# Substitutions in a nanobody against an actinomycete carrier domain

The starting design is a nanobody (VHH) modelled against a carrier domain-containing protein from an Actinomycetes bacterium. It meets the target's loops and helices with one framework face as well as its three complementarity-determining regions (CDRs). All structures here are predicted, and every verdict on binding is computed from their interfaces, not measured.

Target sequence: MISDPLELKVVAVVTRELSVPPGSINLLSTSDDVDRWDSLGHLQICMALEAEFGVSPGLEEVGQINSVPAIIEYLRGMGI

Starting design: QVQLVESGGGLVQAGGSLRLSCAASGLTFSDYTMGWFRQAPGKEREFVAAINTKGKTNYADSVKGRFTISRDNSKNTQYLQMNSLKPEDTAVYYCAAARPSGYESPYGIEYWGQGTQVTVSS

Here is the predicted structure of the unmutated complex.
């Protein structure tokens, strides 16, 4: 399967911000599946999304984009 | 050899329902997060739903309230119940399997099914 560049970038952002080994994050990963994806880790991911993609998730969106698929859907909805 | 085999696709009128199944073999099913993606002609593949090893579910916004993912580990099978179908749900639906995140999960989806066509007519 040829990977979409956005999917690769999101997986990389989450992996880096959570400080987990390569291969720990995939296209089905959620905060429920990853111990390091706690409240602080999630905030760090959201800040990195702002820095990397120029987005500003609001409080409601921060609470909803708690998985790799949700992050990708959010970014695509923003035109990225 | 790992195989994911979808079934249950077909033609249905708008407002109707379908239930997709994905039977897995050659893997320890209970170790995998299972999911569904779909792709309509000329569009990028998009996420539909996932269910992790603990039974927690996650859905794309476009299907929340209409679709329900489930799994039966004793049958090595996951299901997607699709209700209130719309023409925009028309796509090939793919079963996907990936190991839960932790410290040794692969990037991307580890296994894909062949896909099953769902066509919703107006």
């Amino acid at each position: 399967m040829i990977s979409d560049p956005l999917e690769l970038k999101v997986v990389a952002v989450v992996t880096r911000e959570l400080s987990v080994p390569p291969g720990s994050i995939n296209l089905l990963s959620t905060s429920d599946d990853v111990d390091r994806w706690d409240s602080l880790g999630h905030l760090q991911i959201c800040m990195a999304l702002e820095a990397e993609f120029g987005v500003s998730p609001g409080l409601e969106e921060v609470g909803q984009i708690n998985s790799v698929p949700a992050i990708i859907e959010y970014l695509r909805g923003m035109g990225i | 050899q790992v195989q994911l085999v979808e079934s249950g696709g077909g033609l249905v009128q708008a407002g109707g329902s379908l239930r997709l199944s994905c039977a897995a073999s050659g893997l320890t099913f209970s170790d995998y997060t299972m999911g569904w993606f779909r792709q309509a002609p000329g569009k990028e593949r998009e996420f539909v739903a996932a269910i992790n090893t603990k039974g927690k579910t996650n859905y794309a916004d476009s299907v929340k309230g209409r679709f329900t993912i489930s799994r039966d580990n004793s049958k090595n099978t996951q299901y997607l119940q699709m209700n209130s179908l719309k023409p925009e749900d028309t796509a090939v639906y793919y079963c996907a399997a990936a190991r839960p995140s932790g410290y040794e999960s692969p990037y991307g989806i580890e296994y894909w099914g062949q896909g099953t066509q769902v066509t919703v007519s107006s």

Residues are numbered sequentially along each chain, without an antibody numbering scheme. The binder's Thr33, Phe37, Phe47 and Ile109 gather around target Leu28. In CDR2, Asn52 hydrogen-bonds to target Asp33, and Lys56 forms a salt bridge with target Asp32. In CDR3, Ala98 and the backbone of Arg99 meet target Asn26. Framework residues Glu44 and Arg45 pair with the target's Arg76 and Glu7, respectively, while binder Trp112 rests on target Met1.

## Y103R

The CDR3 substitution Y103R leaves predicted affinity about the same. Neither tyrosine nor arginine holds a consistent contact with the target, which may be why such different side chains are interchangeable here. A hydrogen bond between binder Asn58 and target Ser67 disappears with no evident net cost. The starting design remains the current lead.

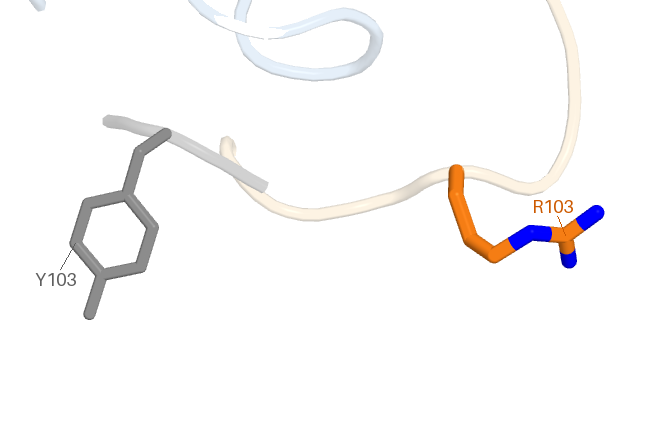
Y103R, with the old binder laid onto the new pose, the old side chain in gray and the new in orange; target residues, blue in the close-ups, are too distant to appear here. In every panel, a dashed line is a polar contact in that particular model; a bond that most other predictions lack is treated as absent in the text.

## K54R

With K54R in CDR2, the design is expected to be a stronger binder. Arginine keeps lysine's positive charge and spreads it over a group with more hydrogen-bond donors, which could suit the acidic patch around target Asp32. However, neither side chain engages the target steadily in this comparison, and binder Tyr107 loses its packing against target Val11, so the contacts do not explain the gain. K54R is carried forward in the current lead.

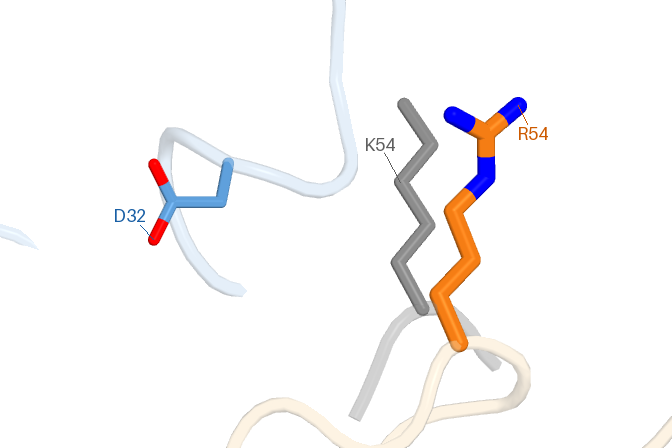
K54R beside target Asp32.

## A98D

Predicted affinity falls sharply with A98D in CDR3. Alanine's methyl group lies against target Asn26, whereas the aspartate design cannot be placed reliably on the target. With no trustworthy new contacts to inspect, one can only infer that a larger, charged side chain fits this spot poorly. Ala98 stays.

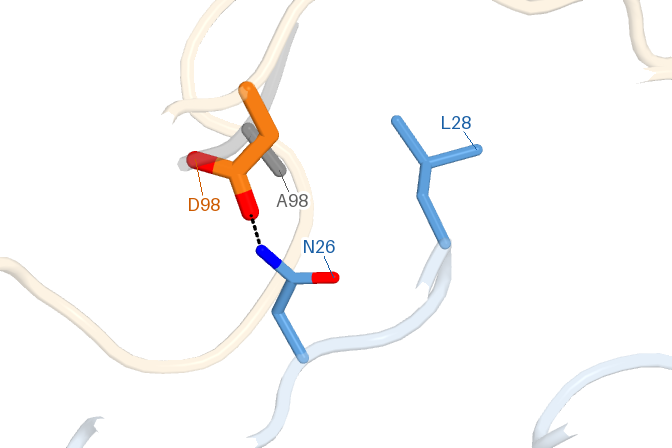
A98D with target Asn26 and Leu28.

## K56R

The K56R design scores below the current lead. At this CDR2 position, lysine and arginine both lie against target Asp32 and form a salt bridge with it, so the contacts leave the loss unexplained. The same conservative exchange that helps at position 54 hurts two residues away, and Lys56 is kept.

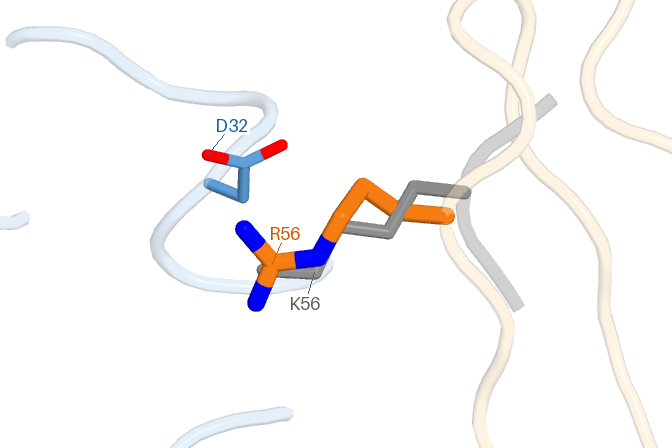
K56R with target Asp32.

## Y107W

Y107W, in CDR3, is expected to give a weaker binder. In the current lead, Tyr107 only grazes target Ile25, Asn26 and Leu27. The larger indole of tryptophan settles against target Leu8, Val11 and Ala12. That hydrophobic match looks reasonable, so its cost presumably lies in something the contacts do not show. The substitution is dropped.

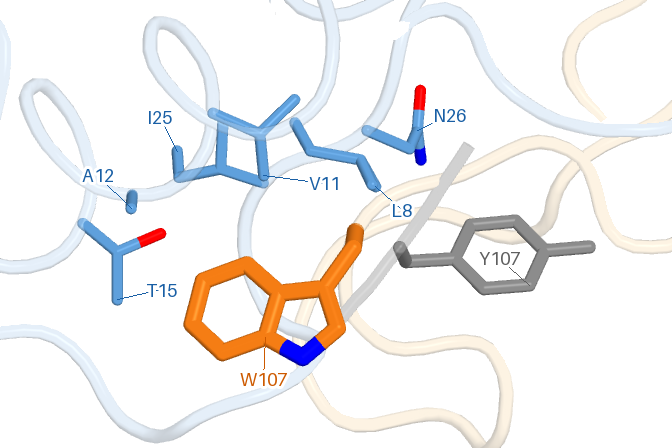
Y107W among target Leu8, Val11, Ala12, Thr15, Ile25 and Asn26.

## A98H

A98H scores far below the current lead. A bulky, polar ring replaces the methyl group that meets target Asn26, and the model finds no dependable arrangement for the complex. Histidine and aspartate differ in charge, but both are larger and more polar than alanine, suggesting that this CDR3 position needs a small, nonpolar side chain. Alanine is retained.

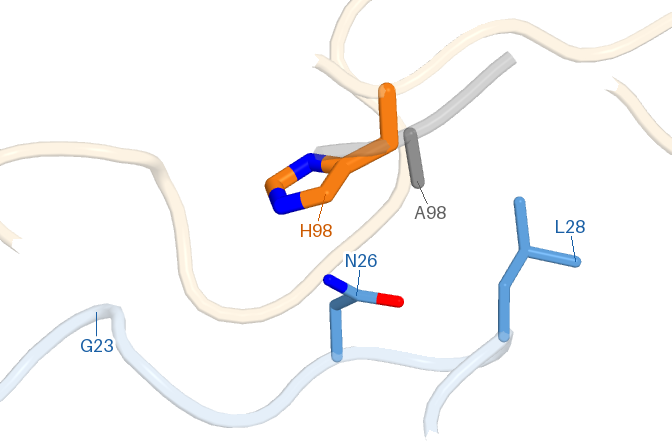
A98H with target Gly23, Asn26 and Leu28.

## N52Y

With N52Y in CDR2, predicted affinity falls. Asparagine's hydrogen bond to target Asp33 gives way to a tyrosine that bonds to the backbone of target Leu28 and leans on Thr30. In CDR3, Ser101 gains a hydrogen bond to target Ser29, and Gly102 gains a backbone bond with target Ser24. These additions apparently do not make up for the original arrangement at Asp33, and the current lead stands.

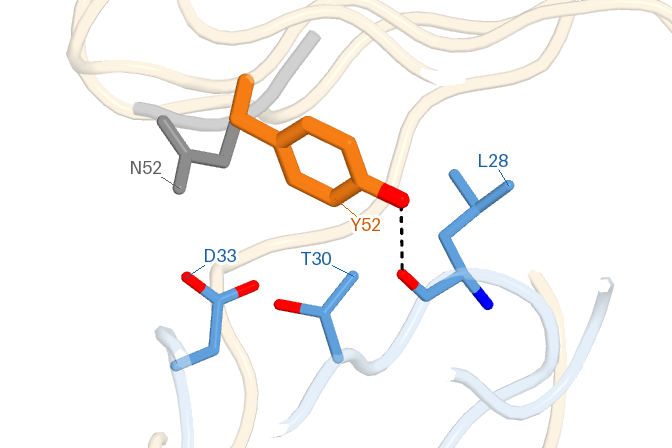
N52Y with target Leu28, Thr30 and Asp33.

## E104W

The design carrying E104W is expected to be a weaker binder. Glu104 in CDR3 makes only glancing contact with target Pro22, and tryptophan finds no lasting partner. Trading a well-solvated charge for an unpartnered aromatic ring may be unfavorable, though the contacts offer little evidence. Glu104 remains.

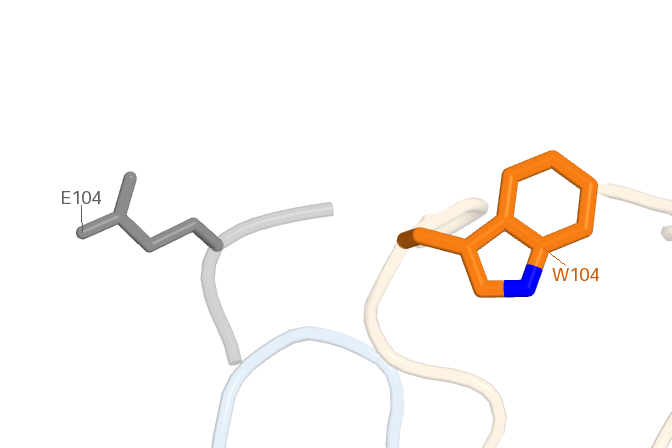
E104W, with the old binder laid onto the new pose and no target residue near enough to draw.

## N52A

N52A brings a large fall in predicted affinity. Alanine lacks the amide that hydrogen-bonds to target Asp33, and the binder's placement becomes too uncertain to read contacts from. Since both shrinking and enlarging this CDR2 residue hurt, asparagine's particular reach and polarity seem to matter. The substitution is discarded.

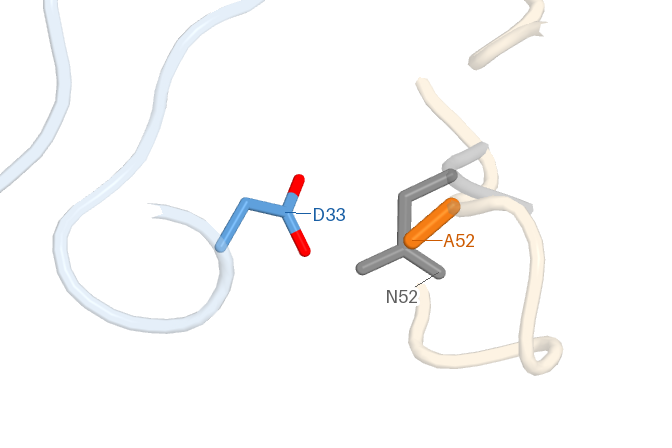
N52A with target Asp33.

## I109D

Predicted affinity rises with I109D in CDR3. Isoleucine lies against target Leu27 and Leu28, while aspartate keeps no regular contact with the target. Elsewhere in the loop, binder Ser101 gains a hydrogen bond to the backbone of target Pro22 and packs against Gly23. One reading is that giving up the hydrophobic contact lets CDR3 settle more favorably along this target loop. The current lead becomes K54R+I109D.

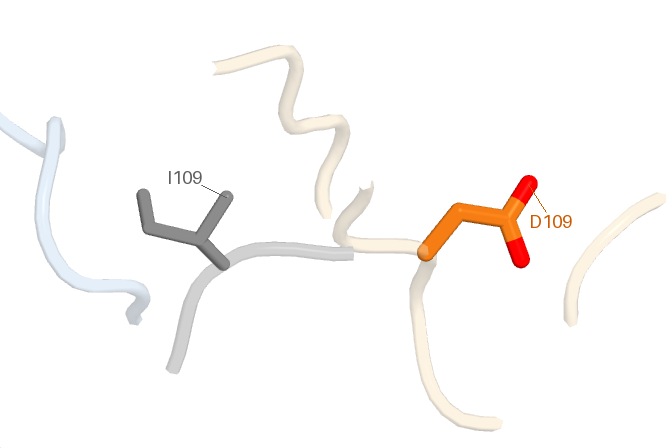
I109D, with the old binder laid onto the new pose and no target residue close enough to show.

## N52R

N52R is expected to make a much weaker binder. Arginine replaces the hydrogen bond to target Asp33 with a salt bridge, but other interactions suffer. Binder Arg54, which in the current lead bonds to the backbone of target Asp32 and pairs with Asp33, loses both contacts. Binder Ser101 also loses its bond to target Pro22.

The two arginines may compete for the same acidic patch. Taken with the tyrosine and alanine designs, this result points to a need for a compact hydrogen-bonding residue, and Asn52 stays.

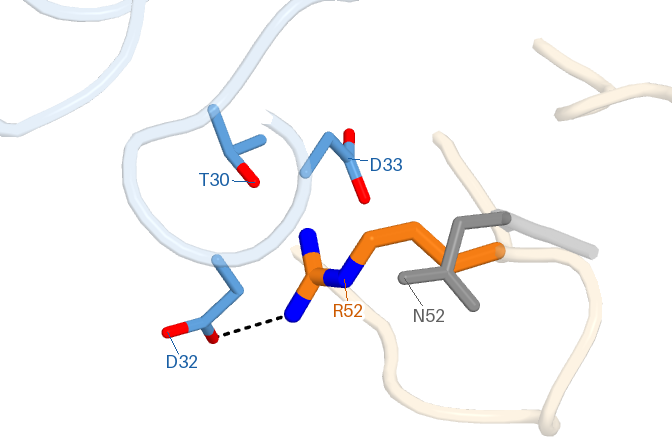
N52R with target Thr30, Asp32 and Asp33.

## S101Y

The S101Y design scores far below the current lead. In CDR3, Ser101 hydrogen-bonds to the backbone of target Pro22, fits against Gly23 and shares a backbone hydrogen bond with that glycine. Tyrosine loses all of this and merely brushes target Pro21 and Ser24. Its hydroxyl probably sits too far from the main chain to stand in for serine's, and the change is not kept.

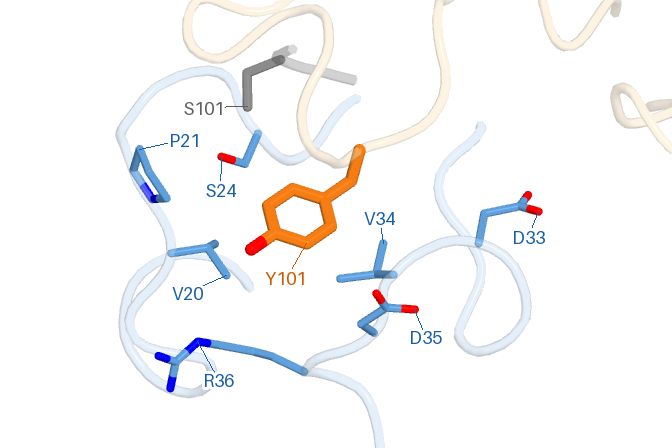
S101Y, with the old binder laid onto the new pose, near target residues including Pro21, Ser24 and Asp33.

## N58Y

Predicted affinity falls when N58Y is introduced into CDR2. Asparagine only skims target Thr30 and Ser67, whereas tyrosine packs against Thr30 and hydrogen-bonds to both Thr30 and Asp32. Binder Ser101 also gains hydrogen bonds to target Ser24. These added contacts do not account for the decline, and the current lead keeps Asn58.

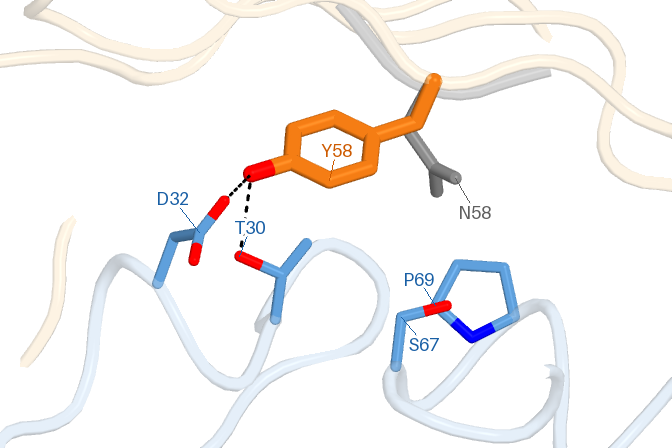
N58Y with target Thr30, Asp32, Ser67 and Pro69.

## S101K

With S101K, the design is expected to be a far weaker binder. Lysine preserves the backbone hydrogen bond with target Gly23 and lies along Pro21 and Gly23, but the bond to the Pro22 backbone is gone. Tyrosine loses that bond too, which suggests that serine's short hydroxyl side chain is the useful feature at this CDR3 position. Ser101 is retained.

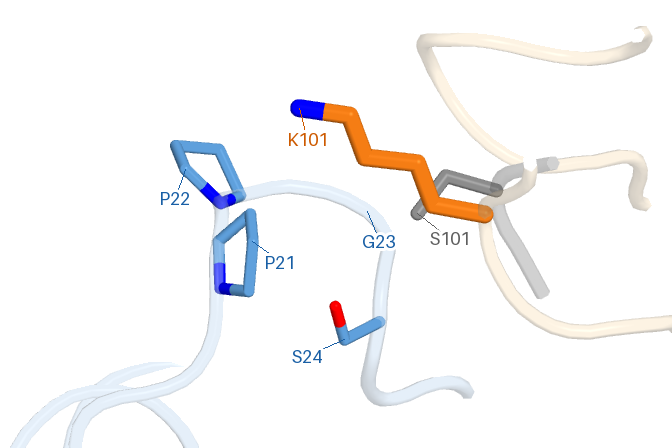
S101K with target Pro21, Pro22, Gly23 and Ser24.

## E110Y

E110Y in CDR3 makes predicted affinity fall steeply. Glutamate scarcely reaches target Leu27, while tyrosine packs against target Ile2 and Asn26 and bonds to the backbones of Ile25 and Asn26. Binder Phe37 also gains contact with target Leu27. Meanwhile, binder Ser101 acquires a bond to target Ser24 but loses its Pro22 bond and its packing against Gly23. The tyrosine may draw CDR3 out of a better position, and the substitution is set aside.

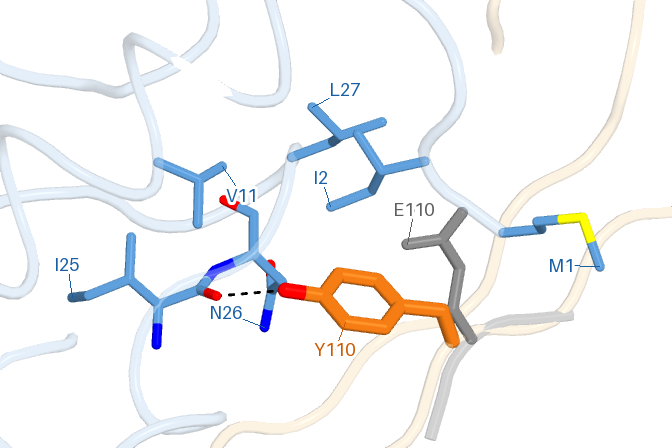
E110Y among target Met1, Ile2, Val11, Ile25, Asn26 and Leu27.

## A50V

The CDR2 substitution A50V scores far below the current lead. Alanine sits just within reach of target Leu28, and valine presses directly against it. Binder Ala98 also gains contact with Leu28, but binder Phe47 loses its own, and Ser101 loses its bond to target Pro22. The branched side chain plausibly crowds an already filled site and shifts the binder. Ala50 is kept.

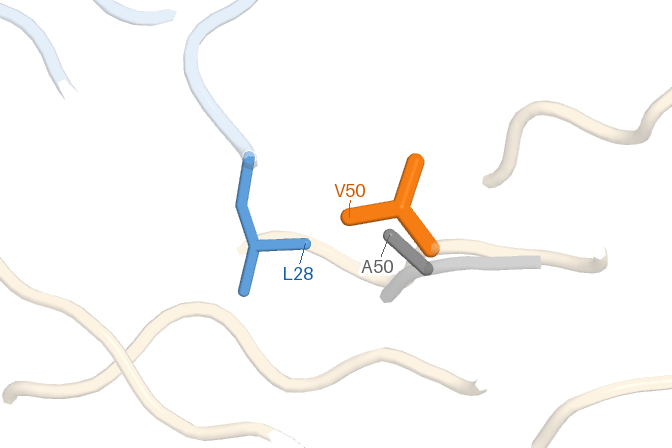
A50V with target Leu28.

## K54R+I109D

The best design overall is K54R+I109D. It is expected to be a much stronger binder than the starting design, although its interface is predicted with only moderate confidence.

Final design: QVQLVESGGGLVQAGGSLRLSCAASGLTFSDYTMGWFRQAPGKEREFVAAINTRGKTNYADSVKGRFTISRDNSKNTQYLQMNSLKPEDTAVYYCAAARPSGYESPYGDEYWGQGTQVTVSS

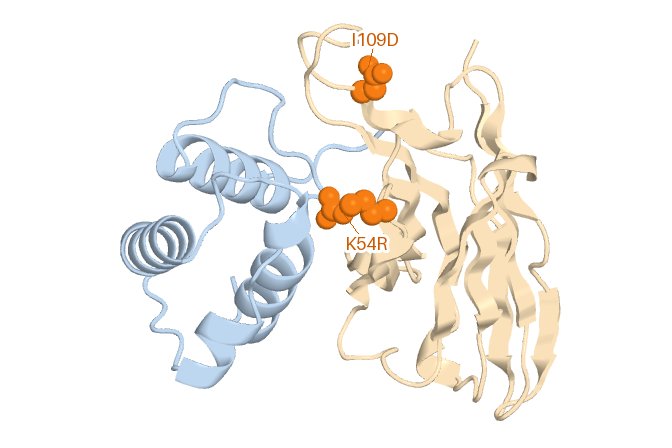
The whole final complex, with the target in pale blue, the binder in pale orange and the K54R+I109D side chains as orange spheres.

## What this target wants from a binder

The predictions favor a binder that surrounds target Leu28 with Thr33 and the aromatic rings of Phe37 and Phe47, supported by the charge pairs of Glu44 and Arg45 and the packing of Trp112. None of these positions is varied, so their importance is inferred from the structures. Nearby, binder positions 50 and 98 do better with alanine than with any larger residue tried.

Opposite the target's acidic Asp32 and Asp33, the favored CDR2 has a compact amide at position 52, arginine at 54 and lysine at 56. In CDR3, the predictions favor a small hydroxyl at 101 against the target's Pro22 and Gly23, and aspartate over isoleucine at 109, probably for an indirect effect on the loop.

The changes to avoid are added bulk at binder positions 50, 52, 98 and 101, and substitutions that cost Ser101 its bond to target Pro22, a loss that accompanies a large predicted decline each time. Every tyrosine or tryptophan introduced also lowers predicted affinity, even when it adds contacts. At this site, the predictions favor preserving the close fit of small side chains over covering more surface with large ones.